Client: The target is phage baseplate assembly protein W from Plesiomonas shigelloides: MFGMDARTGRTLRGFEQLASRLQQLFTTRQGSRYRRRAFGCHVPDYLGRNVSPDVALLIKADMFDAMADPANGITDFSPKRIELKPADAGFFVSIFGHYEGEYVEVKVHV

The starting design is a 63-residue minibinder: DLTDEERVIIARKIIRAAHNARETGNMETYRFVINLGRDTLKVIEKYSDDEETIERLRRAIAA

This is the structural model for those sequences.
């Protein structure tokens, strides 16, 4: 558990909020939220596809595009690497990057 | 597995992600997206005859 101790309990809460925001981002089709139409990505469009090397590259491209999009508000995290694994439903995703100066891994299930 | 249309769309997403990362000063993410672009270019060159999209991606990677 990164930064978990009594003095860094705020860092844990901030990291949990980041993980929740990324989980929401990668499970939300862009345009699907009435009051936040620009929020989202296109990763869910690839659910049900085999995760071949080609599909993995395309999913990673969409994820970086979405995290870089100002409309999605991911301003406190600098992604560096994404690893994809197929799941029985959807994808297991590990997103590595810097959060508040610390190198972290955020896990998302799409 | 991917259609030619899907390959073009993803190439455009890579170009846009690189542009957005550079515009916000996130140069570490920019470098990773450019590397992902090189991998994507290898796929597109192998399976697509859309020379315009291939050239646009090449220029984005070279910038």
């Amino acid at each position: 558990m990164f930064g978990m101790d009594a003095r860094t309990g705020r860092t844990l809460r901030g990291f949990e909020q980041l993980a929740s925001r990324l989980q929401q981002l990668f499970t939300t089709r862009q345009g699907s939220r009435y009051r936040r139409r620009a929020f989202g990505c296109h990763v869910p469009d690839y659910l049900g596809r085999n995760v071949s090397p080609d599909v993995a590259l395309l999913i990673k491209a969409d994820m970086f595009d979405a995290m870089a999009d100002p409309a999605n508000g991911i301003t406190d995290f600098s992604p560096k690497r994404i690893e994809l694994k197929p799941a029985d439903a959807g994808f297991f995703v590990s997103i590595f990057g810097h959060y508040e100066g610390e190198y972290v891994e955020v896990k998302v299930h799409v | 597995d991917l259609t030619d249309e899907e390959r073009v769309i993803i190439a455009r997403k890579i170009i846009r992600a690189a542009h957005n990362a550079r515009e916000t000063g996130n140069m570490e993410t920019y470098r990773f997206v450019i590397n992902l672009g090189r991998d994507t270019l290898k796929v597109i060159e192998k399976y697509s005859d859309d020379e315009e999209t291939i050239e646009r991606l090449r220029r984005a990677i070279a910038a």

Where does it sit?

Consultant: Its first two helices lie against a target helix that presents Leu57, Leu58, Ala61 and Phe64 among the acidic Asp54, Asp62 and Asp65. The target's Arg49 and Lys80 offer positive charges on the flanks. Every structure and effect here is a prediction, with no binding measurements involved.

Client: What does the first step, binder Leu2 to Glu, do?

Consultant: Predicted binding is reduced, so the starting design remains the baseline, meaning the best design so far. Leu2, in the opening loop, rests against the target's Asp54, Val55 and Leu58. The variant cannot be placed reliably, but trading a hydrophobic contact for a negative charge beside Asp54 is a plausible cost.

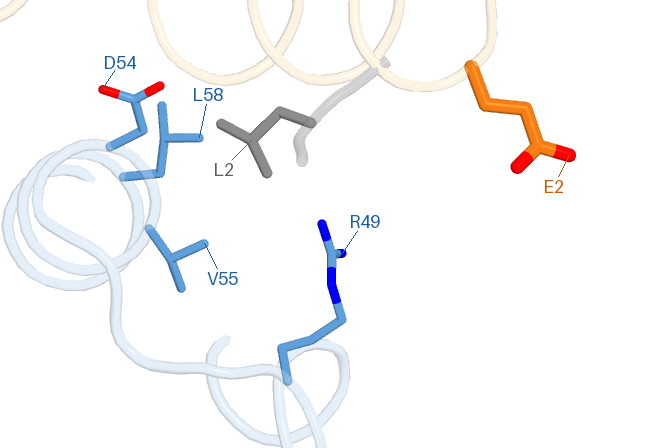
Leu2 to Glu, overlaid on the earlier pose, with the old side chain gray, the new one orange, and target Arg49, Asp54, Val55 and Leu58 blue. Dashes in these pictures mark polar contacts in a single prediction; the description keeps to bonds found in a majority of the models.

Client: What about Leu36 to Gln with Thr40 to Ile, both in helix 2?

Consultant: The pair is disfavored by the calculation and is dropped. Leu36 lies against target Leu57, Lys60 and Ala61, while Thr40 only grazes Leu57. Polar glutamine may suit that mostly nonpolar surface poorly, but the variant's pose is uncertain and neither replacement is tested alone.

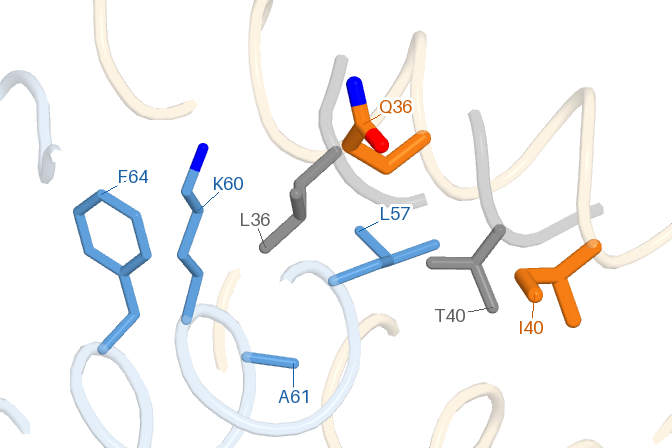
Leu36 to Gln and Thr40 to Ile, with target Leu57, Lys60, Ala61 and Phe64.

Client: And Glu6 to Gln, in helix 1?

Consultant: It comes out behind in the prediction. Glu6 forms a salt bridge with target Arg49. Glutamine has nearly the same shape without the charge, which suggests that the charge matters, although there is no dependable pose to confirm this. Glu6 stays.

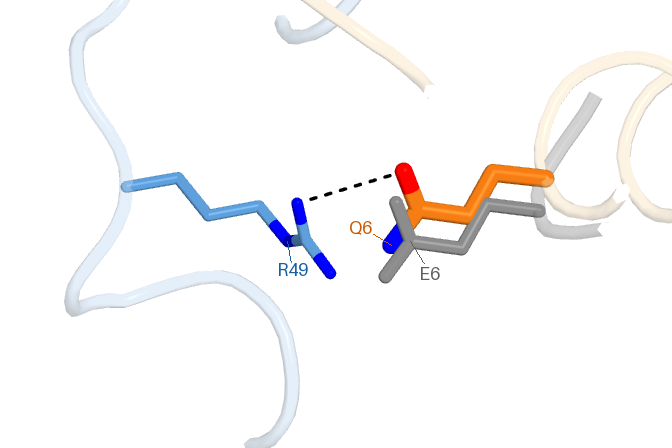
Glu6 to Gln, beside target Arg49.

Client: How does Leu2 to Val fare together with Glu6 to Tyr?

Consultant: That variant is predicted to bind more weakly, so the baseline holds. Shorter valine may not reach target Val55 and Leu58 as leucine does, and tyrosine cannot make the salt bridge to target Arg49. Either could contribute, and the new contacts are unresolved.

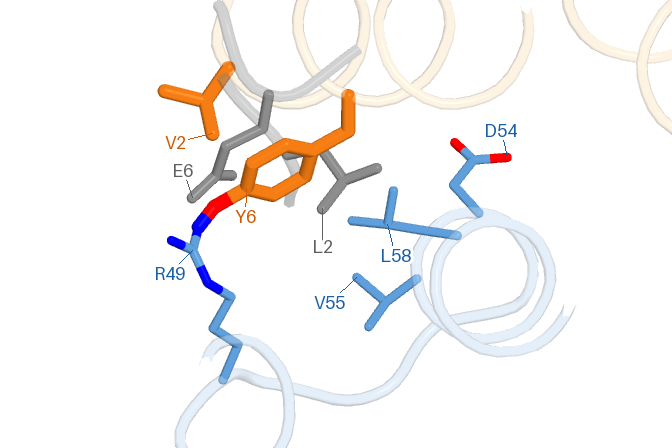
Leu2 to Val and Glu6 to Tyr, with target Arg49, Asp54, Val55 and Leu58.

Client: What about Ile10 to Thr with Thr24 to Gln, both in helix 1?

Consultant: Predicted binding is improved, and both enter the baseline. Thr10 keeps the contact isoleucine has with target Leu58. Thr24 has no steady partner, whereas the longer Gln24 hydrogen bonds to the backbone of target Ala68. Elsewhere, binder Arg7 gains a salt bridge to target Asp54, and binder Leu36 loses touch with target Ala61. The new polar links may help, but this step alone cannot divide the credit.

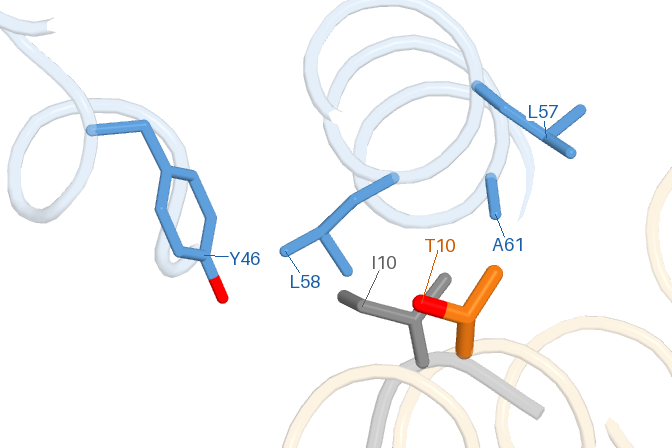
Ile10 to Thr, with target Tyr46, Leu57, Leu58 and Ala61.

Client: What happens with Phe32 to Ile, in helix 2?

Consultant: It is strongly favored by the calculation and is carried forward. In the baseline, Phe32 touches target Phe64, Lys80 and Arg81. Ile32 keeps Phe64 and Lys80, and binder Thr10 now reaches target Leu57. A more compact hydrophobic side chain may let the helices settle better, though the contacts hardly explain so large a gain.

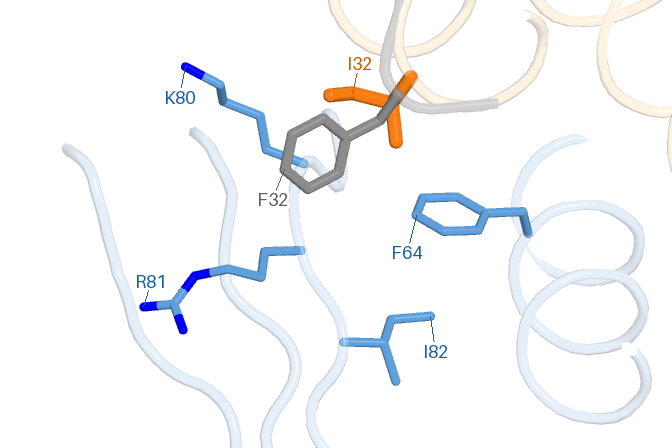
Phe32 to Ile, with target Phe64, Lys80, Arg81 and Ile82.

Client: And Leu36 to Tyr, one turn along?

Consultant: Predicted binding is greatly reduced, so Leu36 stays. Leucine here meets target Leu57 and Phe64. Tyrosine keeps both and adds Lys60, but binder Thr10 loses Leu57. The larger, polar-tipped ring may prop the surfaces apart, so touching more of the target need not mean a better fit.

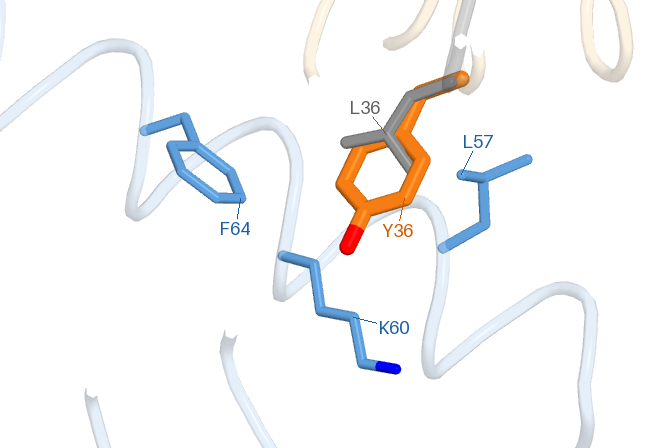
Leu36 to Tyr, with target Leu57, Lys60 and Phe64.

Client: What does Asn26 to Leu do in the loop between these helices?

Consultant: It comes out behind in the prediction and is set aside. Asn26 hydrogen bonds to target Ser78, which leucine only brushes. Binder Thr29 picks up a hydrogen bond to Ser78, while binder Glu28 loses one to target His98. This edge of the site seems to suit a polar side chain, and leucine has nothing to offer the serine hydroxyl.

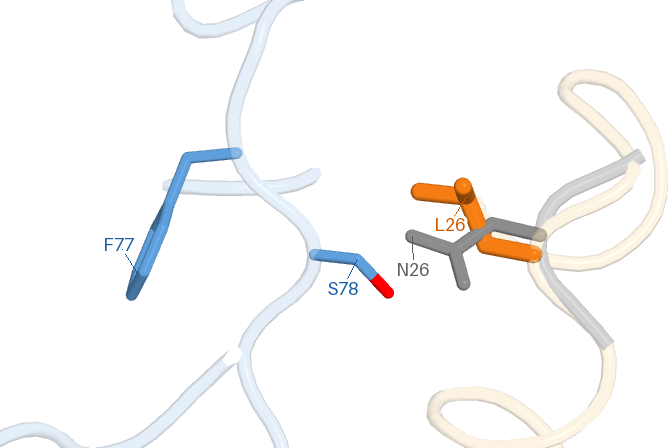
Asn26 to Leu, with target Phe77 and Ser78.

Client: How about Lys13 to Ile, in helix 1?

Consultant: The variant is predicted to bind much more weakly, and Lys13 is retained. Lysine stretches across target Leu58, Ala61, Asp62 and Asp65, forming a salt bridge with Asp62. Isoleucine keeps only Ala61 and Asp65. Binder Thr10 also loses target Leu57, and binder Glu28 loses its salt bridge to target Lys80. Lysine probably fits because it combines a long nonpolar stem with a positive tip.

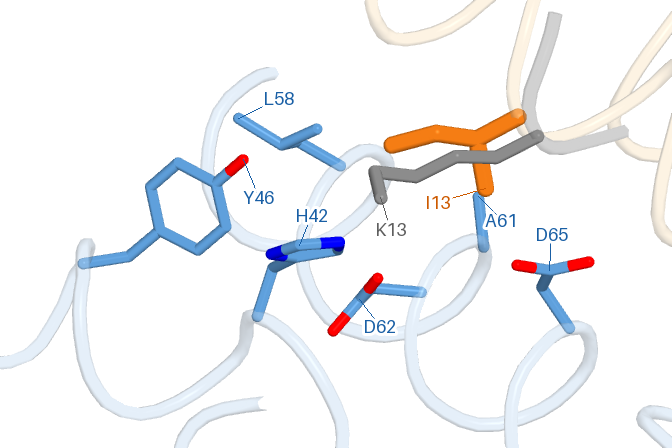
Lys13 to Ile, with target Leu58, Ala61, Asp62 and Asp65.

Client: And Asn20 to Tyr, further along that helix?

Consultant: The calculation strongly disfavors it, leaving the baseline as it is. Asn20 sits against target Ala68, and tyrosine extends to Asp69 and Pro70 too. Binder Arg16 gains a salt bridge to target Asp69 and binder Ala17 meets target Phe64, while binder Lys13 loses target Leu58. The ring might shift helix 1, but these contacts do not account for the drop.

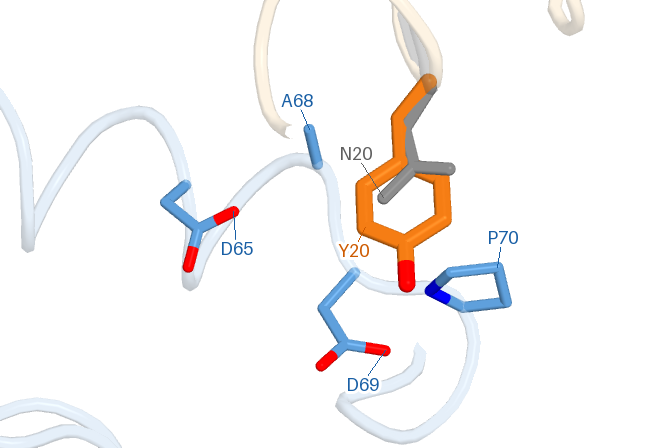
Asn20 to Tyr, with target Asp65, Ala68, Asp69 and Pro70.

Client: What comes of Ala17 to Leu, also in helix 1?

Consultant: It falls far behind in the prediction and is not kept. Ala17 lies against target Asp65. Leucine adds target Phe64, but binder Thr10 loses target Leu57, and binder Lys13 loses target Leu58 and Ala61. The helices likely approach so closely here that extra bulk disturbs the neighboring contacts.

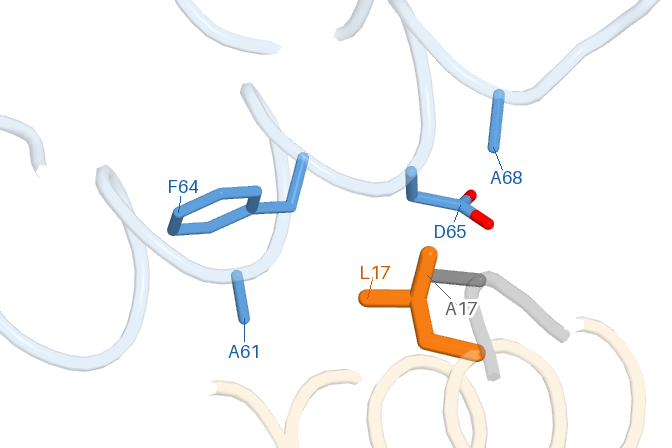
Ala17 to Leu, with target Ala61, Phe64, Asp65 and Ala68.

Client: What about Glu6 to Arg with Arg16 to Leu, in the same helix?

Consultant: Predicted binding is sharply reduced, and neither is adopted. Glu6 pairs with target Arg49 and touches Leu58, while Arg16 lies against target Asp65 in a salt bridge. The variant has no trustworthy pose. Presumably it forfeits both bridges and puts like charges together near Arg49, but the two replacements cannot be weighed separately.

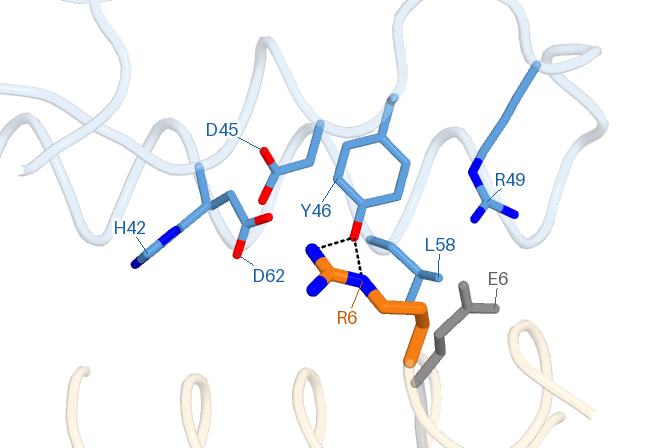
Glu6 to Arg, with target residues including Asp45, Arg49, Leu58 and Asp62.

Client: What if Thr10 goes back to Ile?

Consultant: That is disfavored by the calculation, so Thr10 stays. Both side chains touch target Leu57 and Leu58, but with isoleucine, binder Lys13 loses Leu58. The smaller threonine may leave room for the lysine. Since Gln24 is present in both designs, this step shows a predicted benefit from Thr10 itself, while the share due to Gln24 remains unknown.

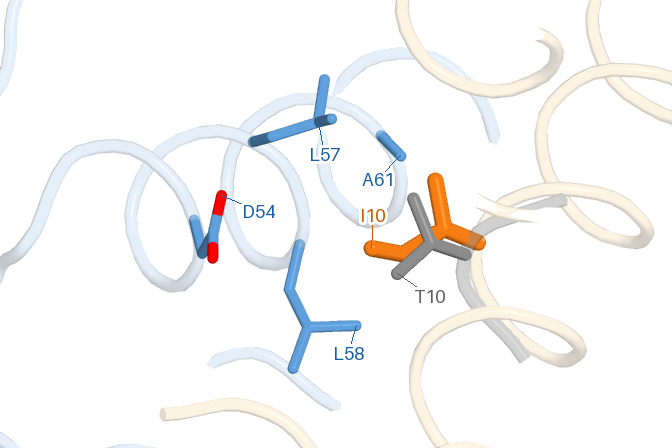
Thr10 to Ile, with target Asp54, Leu57, Leu58 and Ala61.

Client: How does Ile14 to Phe fare in helix 1?

Consultant: It is predicted to bind more tightly and becomes the baseline. Ile14 touches target Ala61, whereas phenylalanine spans Ala61 and Leu57. Binder Ala17 gains target Phe64, though in helix 2 Ile32 loses Phe64 and Leu36 loses Leu57. The ring appears to fill available hydrophobic space, moving more of the packing onto helix 1.

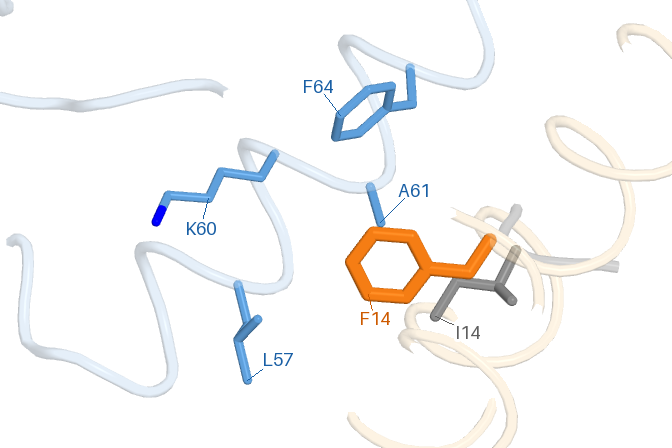
Ile14 to Phe, with target Leu57, Lys60, Ala61 and Phe64.

Client: And Ala17 to Val?

Consultant: It comes out far behind in the prediction, so Ala17 remains. Both residues contact target Phe64 and Asp65. With valine, binder Leu2 gains a backbone hydrogen bond to target Asp54, but binder Asn20 and Gln24 both lose their hold on target Ala68. As with leucine, crowding is the likely cause, and valine is also less suited to helices than alanine.

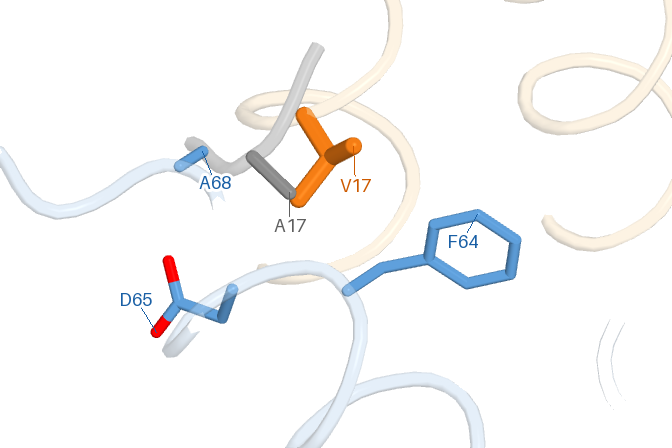
Ala17 to Val, with target Phe64, Asp65 and Ala68.

Client: What does Ile9 to Tyr do in helix 1?

Consultant: Predicted binding is essentially unchanged, and the baseline keeps Ile9. Isoleucine only skims target Leu58, while tyrosine lies against Leu58 and Asp62 and hydrogen bonds to the latter. Binder Glu6 also gains Leu58. Binder Lys13 gains a salt bridge to target Asp65 but stops packing against Leu58 and Asp62, so the gains and losses may cancel.

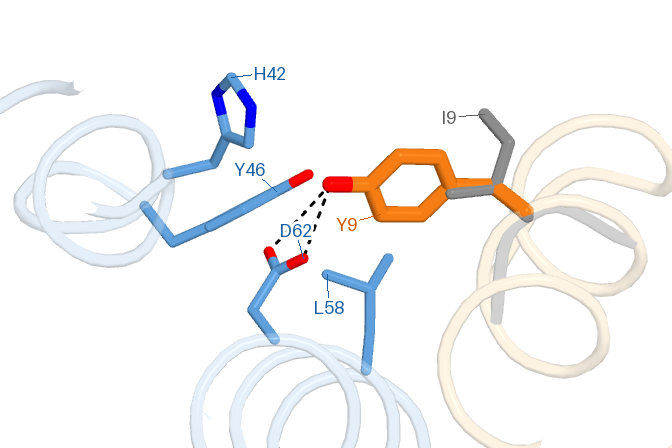
Ile9 to Tyr, with target His42, Tyr46, Leu58 and Asp62.

Client: Which design is best overall?

Consultant: The one combining Ile10 to Thr, Ile14 to Phe, Thr24 to Gln and Phe32 to Ile. It comes out far ahead of the start in the prediction, with a confidently modelled interface: DLTDEERVITARKFIRAAHNAREQGNMETYRIVINLGRDTLKVIEKYSDDEETIERLRRAIAA

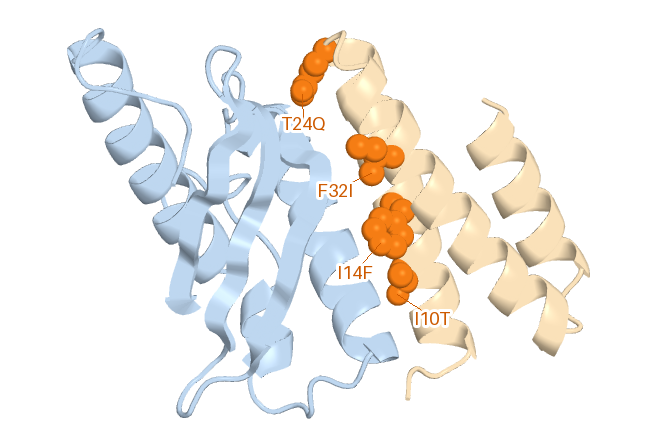
The final complex, with the target pale blue, the binder pale orange, and side chains that differ from the start as orange spheres.

Client: So what does this target want from a binder?

Consultant: The predictions favor a closely seated helix 1. Binder Leu2, the small Thr10 and the aromatic Phe14 together cover target Val55, Leu57, Leu58 and Ala61, while binder Ala17 allows a close approach at target Phe64 and Asp65. On helix 2 they favor medium-sized aliphatic residues, Ile32 and Leu36, with Val33 against target Phe64.

Around that core, the modelled charges are complementary: binder Glu6, Arg7, Lys13, Arg16 and Glu28 pair with target Arg49, Asp54, Asp62, Asp65 and Lys80, respectively. Single replacements support Glu6 and Lys13 most directly. Binder Gln24, Asn26 and Thr29 supply hydrogen bonds at the edge.

In the binder, the predictions argue against an acid at position 2, losing the charge at 6 or 13, leucine at 26, enlarging Ala17, and the aromatic rings tried at 20, 32 and 36. Added bulk is favored only where there seems to be room, as at position 14.